# Tuning an antibody against a Dictyobacter muconolactone isomerase domain

## The starting interface

The target is a muconolactone isomerase domain-containing protein from Dictyobacter, possibly just one domain of it. The binder is an antibody Fv with a heavy chain (HC) and a light chain (LC).

Target: MKWMIDITFKEGSQAELGQLVQQERQHVAEGKAQGLIDGLYISAPDVARPQVWIIVNGDTEEQVRQYLSTFPMFPYMTPTIIKLV

Starting design: VH: DVQLQESGPSLVKPSQTLSLTCSVTGDSVTSNDWSWIRKFPGNRLEYMGYVDSSGSAGYNPSLKSRISITRDTSKNQYYLDLNSVTTEDTATYYCANLLFGYWGQGTLVTVSA VL: DIVLTQSPATLSVTPGNSVSLSCRASQSIYIHLHWYQQKSHESPRLLIKAASIRSSGIPSRFSGSGSGTDFTLSINSVETEDFGMYFCQQLVDELATFGGGTKLEIK

Structure prediction before any mutation:
């Protein structure tokens, strides 16, 4: 079952996100290799508010939320989880 | 530069409601999650709860029946109300943003007859 | 409902020596473990975030490691200003919890 995760980041987190970028990239690469992440899309660098869209595989919203909580940047995320067909 | 400042009574009688205010400067109370933490005599810290950017609150289950955390966006403040206090509620109370490590100076509240 | 257990409760050290403080979580918290220092009459000071990242302005003698359930704060060559309380704190989801603390004192 697939889920769209619509992510924005909390105001003022740019420095913290920068410190976590390499760990986040490694976590995403691992998730793609394991078939947990189907796709990841990032807003263009010139937009006013950065946003990320992730498509993940999971059986329940709770399982998907738990997986999201393992992401290095998770404390700075404001996620919206949407079930797909 | 973000600053937090607690204010309220330093002495509260048992069975009354403890009410504290946190004034936030340098950031909007609607921009982040804002928390209350207390430190008991003996240096134990207890997380009490938060109010999020939408105005929704979450509470430590041990306090859930007696705690309320609210905010006033026009004053850029958020509040703690703790009902039915006892002497075991004597502590230093901090307002904080745990995500960025911002803490107020703390205010000692003594619950005594 | 995540319990953090810190050990030892008290750690006596001669300045110049190195120490390690332990924090164990009752369930996996991945890397979402933070370390605070609190001296008498001061507010808590964030030392380490996300298990291993020093907060701005924190001396390099402080370092953190671990993930999952077992975490360590290391202080190389303890200085006299380092004595005080040390707390670990988790924030995986909405509600944080704190460990019971380790008191670092002069031997």
């Amino acid at each position: 079952m697939k889920w769209m995760i619509d992510i924005t980041f909390k105001e003022g987190s740019q420095a913290e996100l920068g410190q976590l970028v390499q760990q986040e990239r490694q976590h995403v690469a691992e998730g793609k290799a394991q078939g947990l992440i189907d796709g990841l899309y990032i807003s263009a660098p010139d937009v006013a508010r950065p946003q990320v869209w992730i498509i993940v595989n999971g059986d329940t919203e709770e399982q998907v939320r738990q997986y999201l909580s393992t992401f290095p940047m998770f404390p700075y995320m404001t996620p919206t989880i949407i079930k797909l067909v | 530069d973000v600053q937090l400042q607690e204010s309220g009574p330093s002495l509260v009688k048992p069975s009354q409601t403890l009410s504290l205010t946190c004034s936030v400067t340098g950031d909007s109370v609607t921009s982040n999650d804002w928390s209350w933490i207390r430190k008991f005599p003996g240096n134990r810290l207890e997380y009490m709860g938060y109010v999020d950017s939408s105005g929704s609150a979450g509470y430590n289950p041990s306090l859930k029946s007696r705690i309320s955390i609210t905010r006033d966006t026009s004053k850029n403040q958020y509040y703690l109300d703790l009902n039915s206090v006892t002497t075991e509620d004597t502590a230093t109370y901090y307002c904080a943003n745990l995500l960025f490590g911002y803490w107020g100076q703390g205010t000692l509240v003594t619950v005594s007859a | 409902d995540i319990v953090l257990t810190q050990s030892p409760a008290t750690l006596s050290v001669t300045p110049g020596n190195s120490v390690s403080l332990s924090c164990r979580a009752s369930q996996s918290i991945y890397i979402h473990l933070h370390w605070y220092q609190q001296k008498s009459h001061e507010s808590p000071r964030l030392l380490i975030k996300a298990a291993s990242i020093r907060s701005s302005g924190i001396p390099s003698r402080f370092s953190g490691s671990g993930s999952g359930t077992d975490f360590t704060l290391s202080i190389n060559s303890v200085e006299t200003e380092d004595f005080g309380m040390y707390f670990c704190q988790q924030l995986v989801d909405e509600l944080a919890t704190f460990g019971g603390g380790t008191k670092l004192e002069i031997k």

Every structure and binding effect here is computed, and none is measured. Numbering is sequential along each chain, and residues without an HC or LC label belong to the target.

HC D33 forms a salt bridge with target K10. In HC CDR3, HC L99 rests on P75 and Y76, while HC F100 lies against G12, S13, E16 and Y76. LC Y30, LC I31 and LC H32 gather around P72. LC I53 leans on Q19 and L20, and framework residue LC K49 makes a salt bridge with E16 and a hydrogen bond to Q19.

Each variant is compared with the reference, the best design so far, which begins as this one.

## The CDR1 loops and their LC neighbours

Problem: LC Y30 hydrogen-bonds to target H27 and rests on T70 and P72, while LC V92 grazes S69 and F74. What follows from Y to H at position 30 together with V to L at position 92?

Solution: A large predicted loss, with no reliable pose to inspect. One side chain shrinks as the other grows, and neither mutation can be blamed separately.

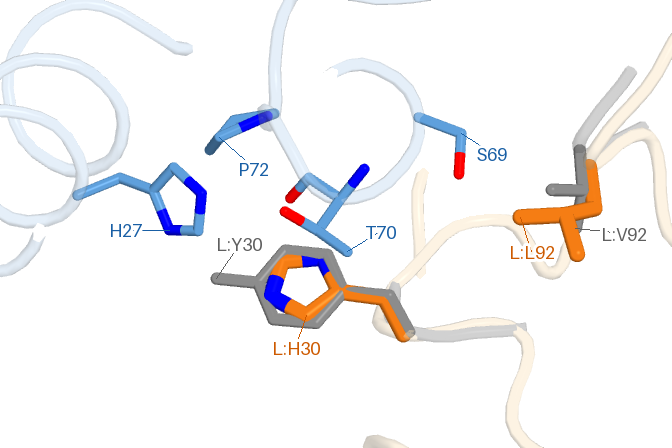
LC Y30H and V92L overlaid on the reference pose near target H27, S69, T70 and P72, with old side chains gray, new ones orange and target residues blue. Only one of the repeated predictions is pictured each time, with dashes for its possible hydrogen bonds; only those that persist from model to model count as bonds in the text.

Problem: HC N32 only brushes target K10 and E11. How does N to F at position 32 fare?

Solution: Predicted binding is sharply reduced, and the placement becomes uncertain. A bulky, nonpolar ring is probably a poor neighbour for these charged residues.

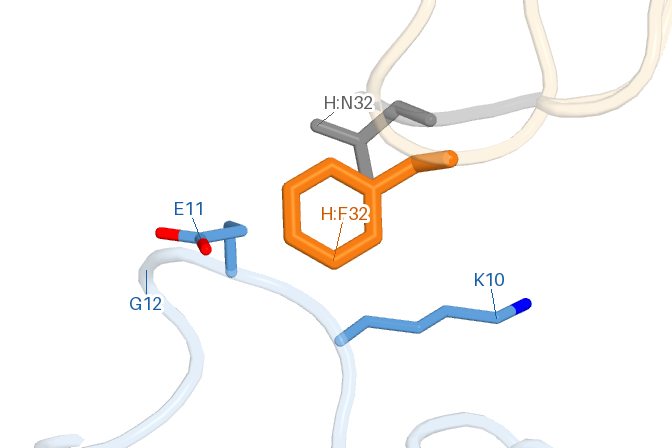
HC N32F overlaid on the reference pose near target K10, E11 and G12.

Problem: LC I53 sits against Q19 and L20 on a target helix. What does I to W at position 53 do?

Solution: It brings a large predicted loss and no trustworthy pose. The broad indole may not fit where a compact, branched side chain meets the helix.

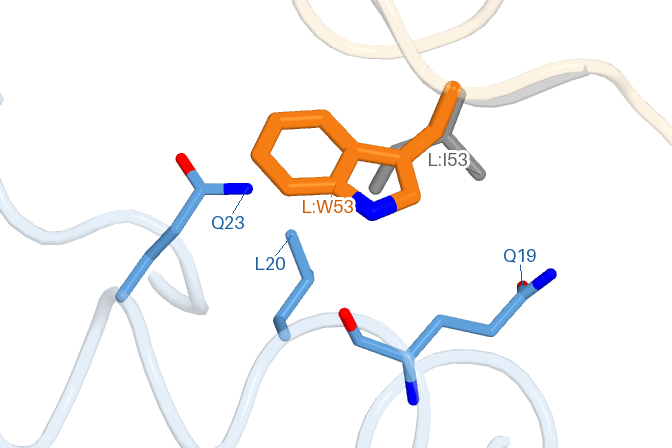
LC I53W overlaid on the reference pose near target Q19, L20 and Q23.

Problem: At that same contact with target Q19 and L20, what about LC I to Y at position 53?

Solution: Predicted binding is again greatly reduced, with no settled pose. Tyrosine is smaller than tryptophan and offers a hydroxyl, but a rigid ring may be the shared difficulty.

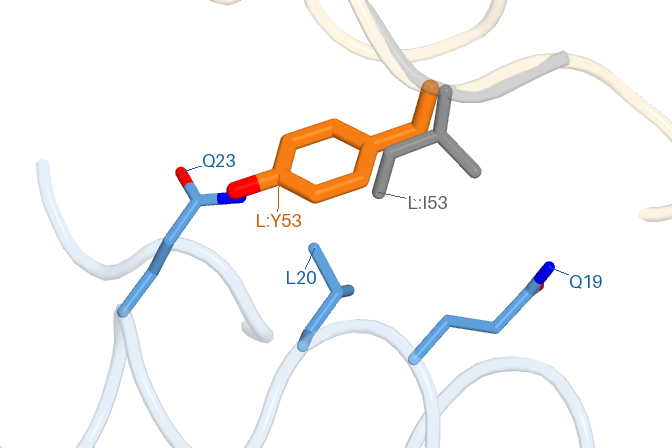
LC I53Y overlaid on the reference pose near target Q19, L20 and Q23.

Problem: LC Y30 contacts target H27, T70 and P72. LC H32 hydrogen-bonds to the backbone of S69 and F71 and lies against P72 and P75. What happens with Y to F at position 30 plus H to K at position 32?

Solution: The predicted loss is large, and the pose is unreliable. Phenylalanine lacks the hydroxyl, and lysine replaces a compact hydrogen-bonding ring with a flexible, charged chain. Either could contribute.

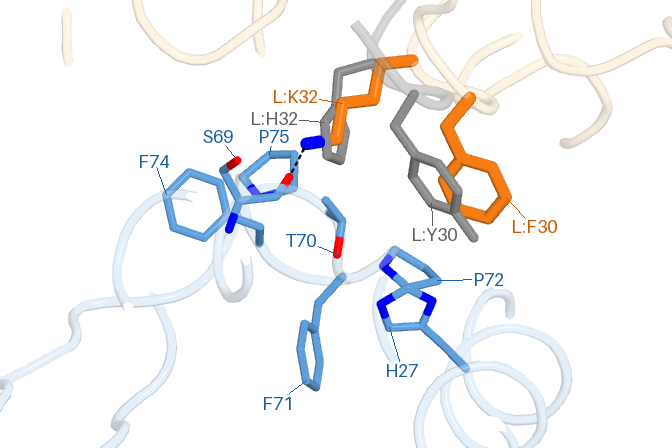
LC Y30F and H32K near target H27, S69, F71, P72 and P75.

## HC CDR3

Problem: HC F100 spans target G12, S13, E16 and Y76. What comes of F to A at position 100?

Solution: Predicted binding is heavily reduced, and no dependable pose emerges. A methyl group probably leaves most of the ring's space empty.

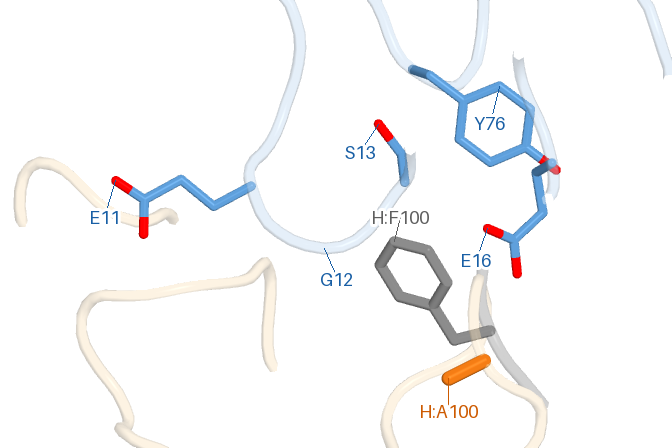
HC F100A near target G12, S13, E16 and Y76.

Problem: Two of HC F100's partners, target S13 and E16, are polar. How does F to N at position 100 compare?

Solution: This is also a large predicted loss, without a clear pose. An amide can form hydrogen bonds, but apparently cannot replace a broad nonpolar surface.

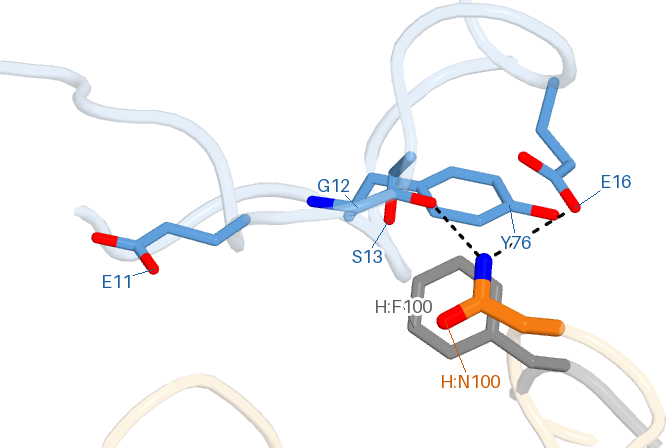
HC F100N near target G12, S13, E16 and Y76.

Problem: And HC F to S at position 100, where the ring meets that same patch from target G12 to Y76?

Solution: Predicted binding is much reduced, and the pose is again uncertain. Alanine, asparagine and serine together suggest that this site needs hydrophobic bulk.

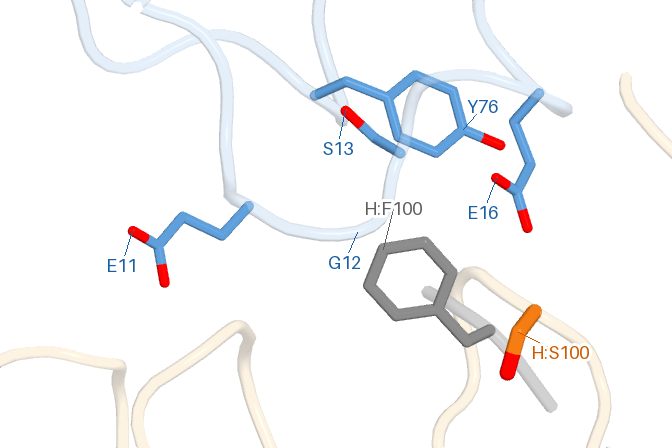
HC F100S near target G12, S13, E16 and Y76.

## The LC loops and HC CDR1

Problem: LC Y30 reaches target H27 while lying on T70 and P72. What is the effect of Y to W at position 30?

Solution: A large predicted loss, with no credible placement. The wider ring system may crowd this stretch of the target.

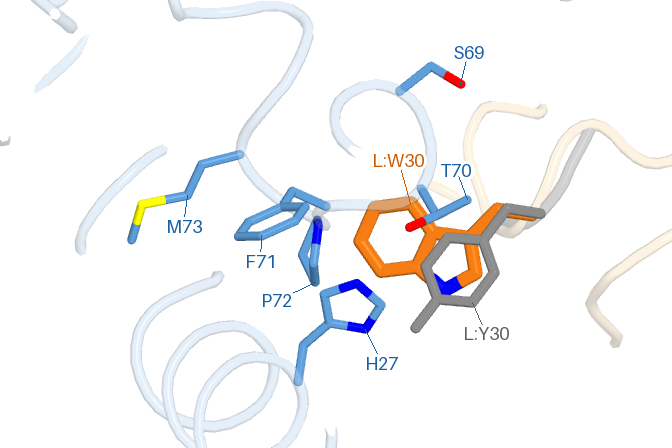
LC Y30W overlaid on the reference pose near target H27, T70 and P72.

Problem: HC D33 pairs with target K10, and LC I53 touches Q19 and L20. What if HC D to T at position 33 accompanies LC I to F at position 53?

Solution: Predicted binding is strongly reduced, leaving no firm pose. Threonine cannot make the salt bridge, and phenylalanine is another aromatic at LC position 53. Both are plausible causes, but they are not separated here.

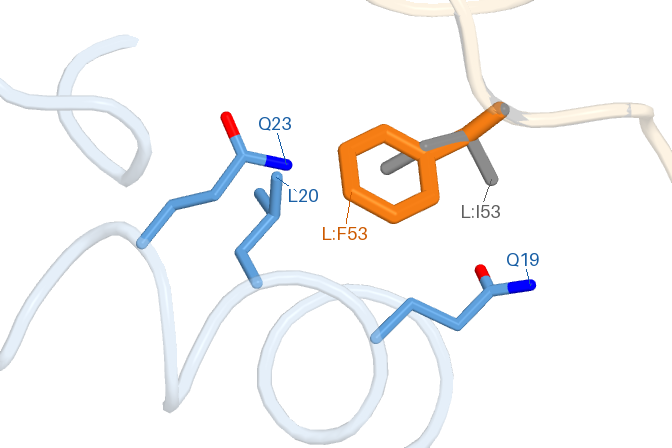
LC I53F overlaid on the reference pose near target Q19, L20 and Q23.

Problem: LC Y30 contacts target H27, T70 and P72, whereas LC E94 has no stable target partner. How does Y to H at position 30 fare with E to K at position 94?

Solution: Predicted binding is improved, and this variant becomes the reference. LC H30 keeps only the T70 contact, LC K94 has no steady partner either, and LC D93 now touches F74. The contacts do not clearly explain the gain. The charge reversal might act indirectly, but neither mutation is tested alone.

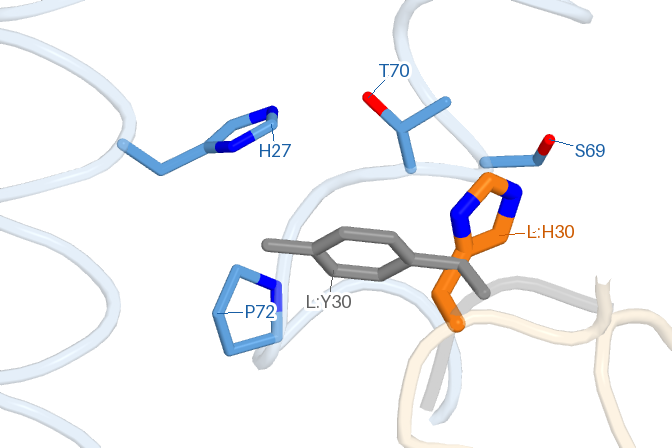
LC Y30H near target H27, S69, T70 and P72.

Problem: LC L91 makes only glancing contact with target P75. What does L to I at position 91 change?

Solution: It gives a predicted gain and is carried forward. LC I91 settles against P75, and LC V92 takes over the F74 contact from LC D93. Branching closer to the backbone probably suits the proline ring and may shift the loop.

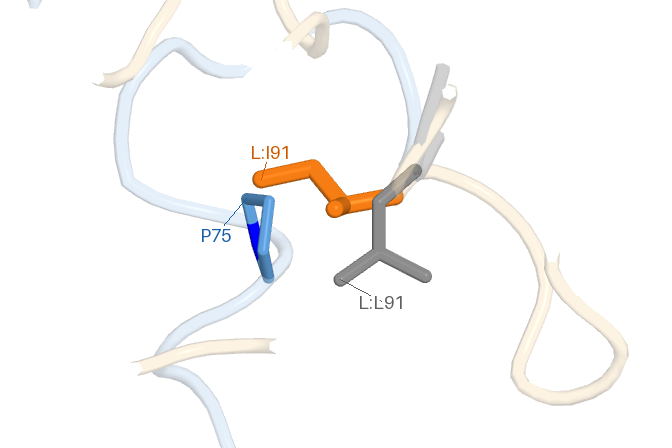
LC L91I beside target P75.

Problem: LC H30 rests on target T70. What follows from H to E at position 30?

Solution: A large predicted loss, and the pose is no longer reliable. A flexible carboxylate may pay a price for shedding water here while offering no ring to lay against T70.

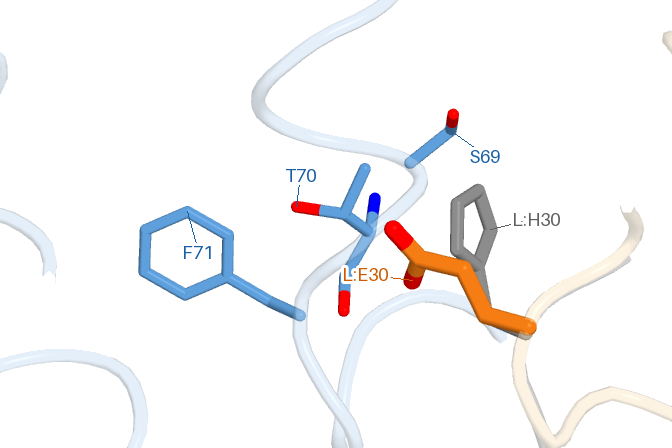
LC H30E overlaid on the reference pose near target S69, T70 and F71.

Problem: LC I31 sits on target P72, and LC I91 on P75. What happens with I to F at position 31 and I to H at position 91?

Solution: Predicted binding is severely reduced, with no convincing pose. Rings may fit these prolines less well than isoleucine does, though either mutation could be responsible.

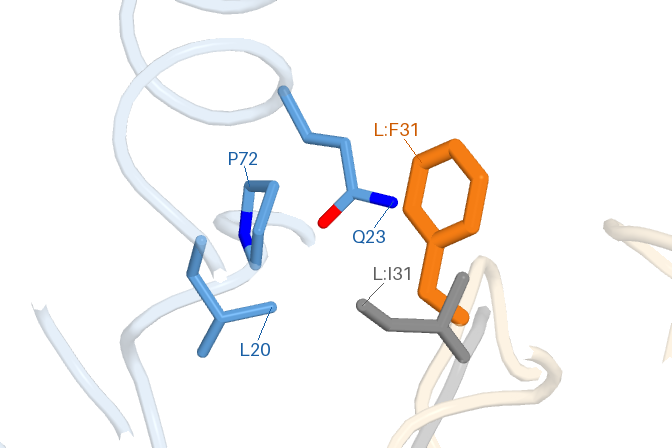
LC I31F near target L20, Q23 and P72.

## Around target Y76, F74, T70 and E11

Problem: HC F100 still covers target G12, S13, E16 and Y76. How does F to M at position 100 fare?

Solution: Predicted binding is reduced, so the reference stays. HC M100 holds S13 and Y76 but misses G12 and E16. HC N32 gains a hydrogen bond to the E11 backbone, while LC I91 loses P75. Methionine seems to supply some of the necessary bulk without the ring's breadth.

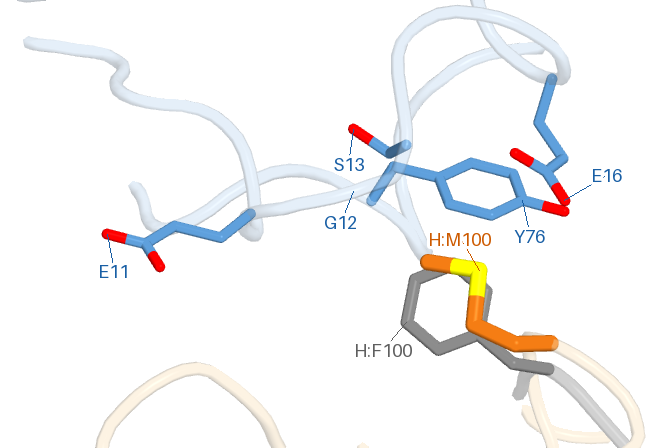
HC F100M near target G12, S13, E16 and Y76.

Problem: LC V92 now lies against target F74. What does V to L at position 92 do?

Solution: The result is a predicted gain and a new reference. LC L92 keeps the F74 contact, while LC H32 gives up its hydrogen bond to the F71 backbone. The longer side chain may cover F74 better. This mutation and LC H30 together brought a large predicted loss in the starting design, so their effect seems to depend on LC I91, LC K94 or both.

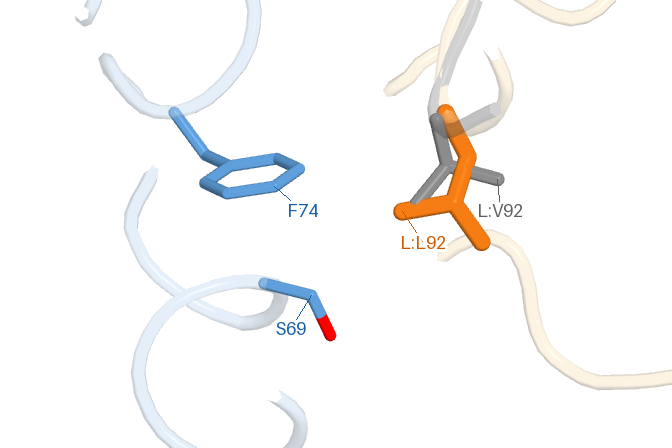
LC V92L near target S69 and F74.

Problem: With LC H30 still on target T70, what about H to T at position 30?

Solution: This is a predicted loss, and histidine stays. LC T30 still touches T70, and LC H32 regains its bond to the F71 backbone. The contacts alone do not explain the loss, though threonine may cover less surface than the ring.

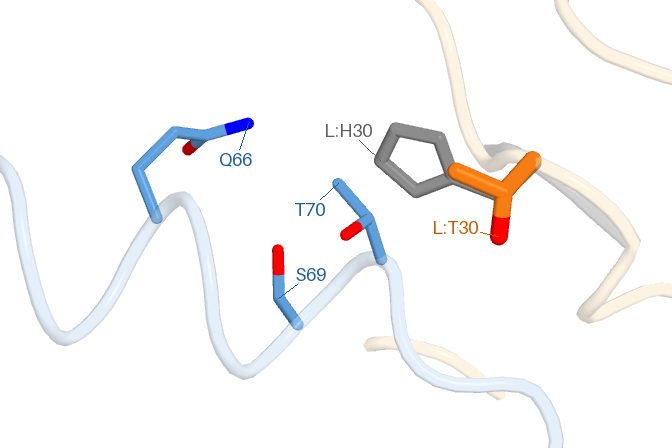
LC H30T near target Q66, S69 and T70.

Problem: HC S31 rests against target E11. What comes of S to N at position 31?

Solution: Predicted binding is essentially unchanged, and the reference is kept. HC N31 only skims E11, and HC D33 loses its salt bridge with K10. Meanwhile, HC N32 contacts K10 and hydrogen-bonds to the E11 backbone, and LC H32 recovers its bond to the F71 backbone. These changes may roughly cancel.

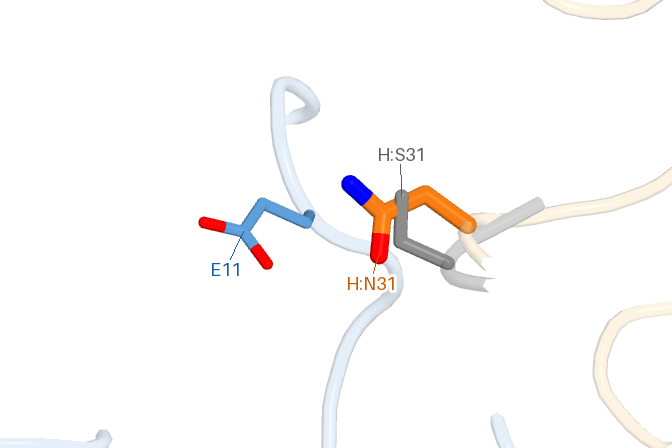
HC S31N beside target E11.

## The complex as a whole

The best design carries four mutations, all in the LC: Y to H at position 30, L to I at position 91, V to L at position 92 and E to K at position 94. Its modelled interface is confident, and its predicted binding is greatly improved over the start.

Final design: VH: DVQLQESGPSLVKPSQTLSLTCSVTGDSVTSNDWSWIRKFPGNRLEYMGYVDSSGSAGYNPSLKSRISITRDTSKNQYYLDLNSVTTEDTATYYCANLLFGYWGQGTLVTVSA VL: DIVLTQSPATLSVTPGNSVSLSCRASQSIHIHLHWYQQKSHESPRLLIKAASIRSSGIPSRFSGSGSGTDFTLSINSVETEDFGMYFCQQILDKLATFGGGTKLEIK

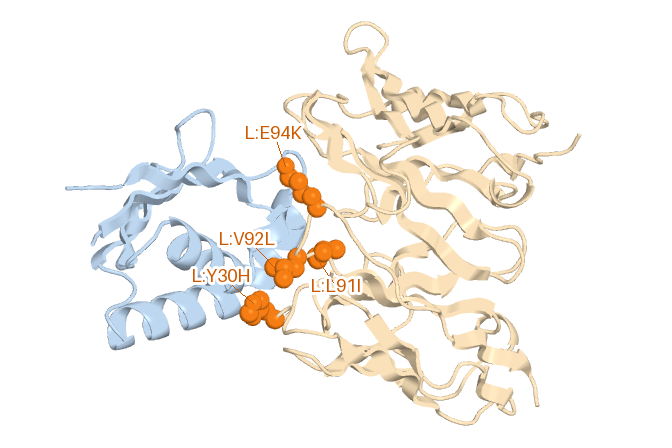
The whole final complex, with the target pale blue, the binder pale orange and side chains that differ from the start as orange spheres.

## What the target wants

The predictions favor a broad hydrophobic ring at HC F100, against target G12, S13, E16 and Y76, with HC L99 alongside on K10, P75 and Y76. Around target P72, F74 and P75, they favor branched aliphatic side chains at LC I31, LC I91 and LC L92. LC H32 adds a hydrogen bond to the S69 backbone, and the small ring of LC H30 suits T70. LC I53 provides a compact contact with Q19 and L20.

The modelled interface also retains salt bridges from HC D33 to K10 and from LC K49 to E16, although neither position is tested alone. LC K94 is carried along without a steady contact.

The predictions disfavor small or polar residues, and even methionine, at HC position 100. They also disfavor aromatics at LC position 53, phenylalanine at HC position 32, and tryptophan, glutamate or threonine at LC position 30. Overall, they favor modest changes of shape in LC CDR3, each judged alongside the mutations already present.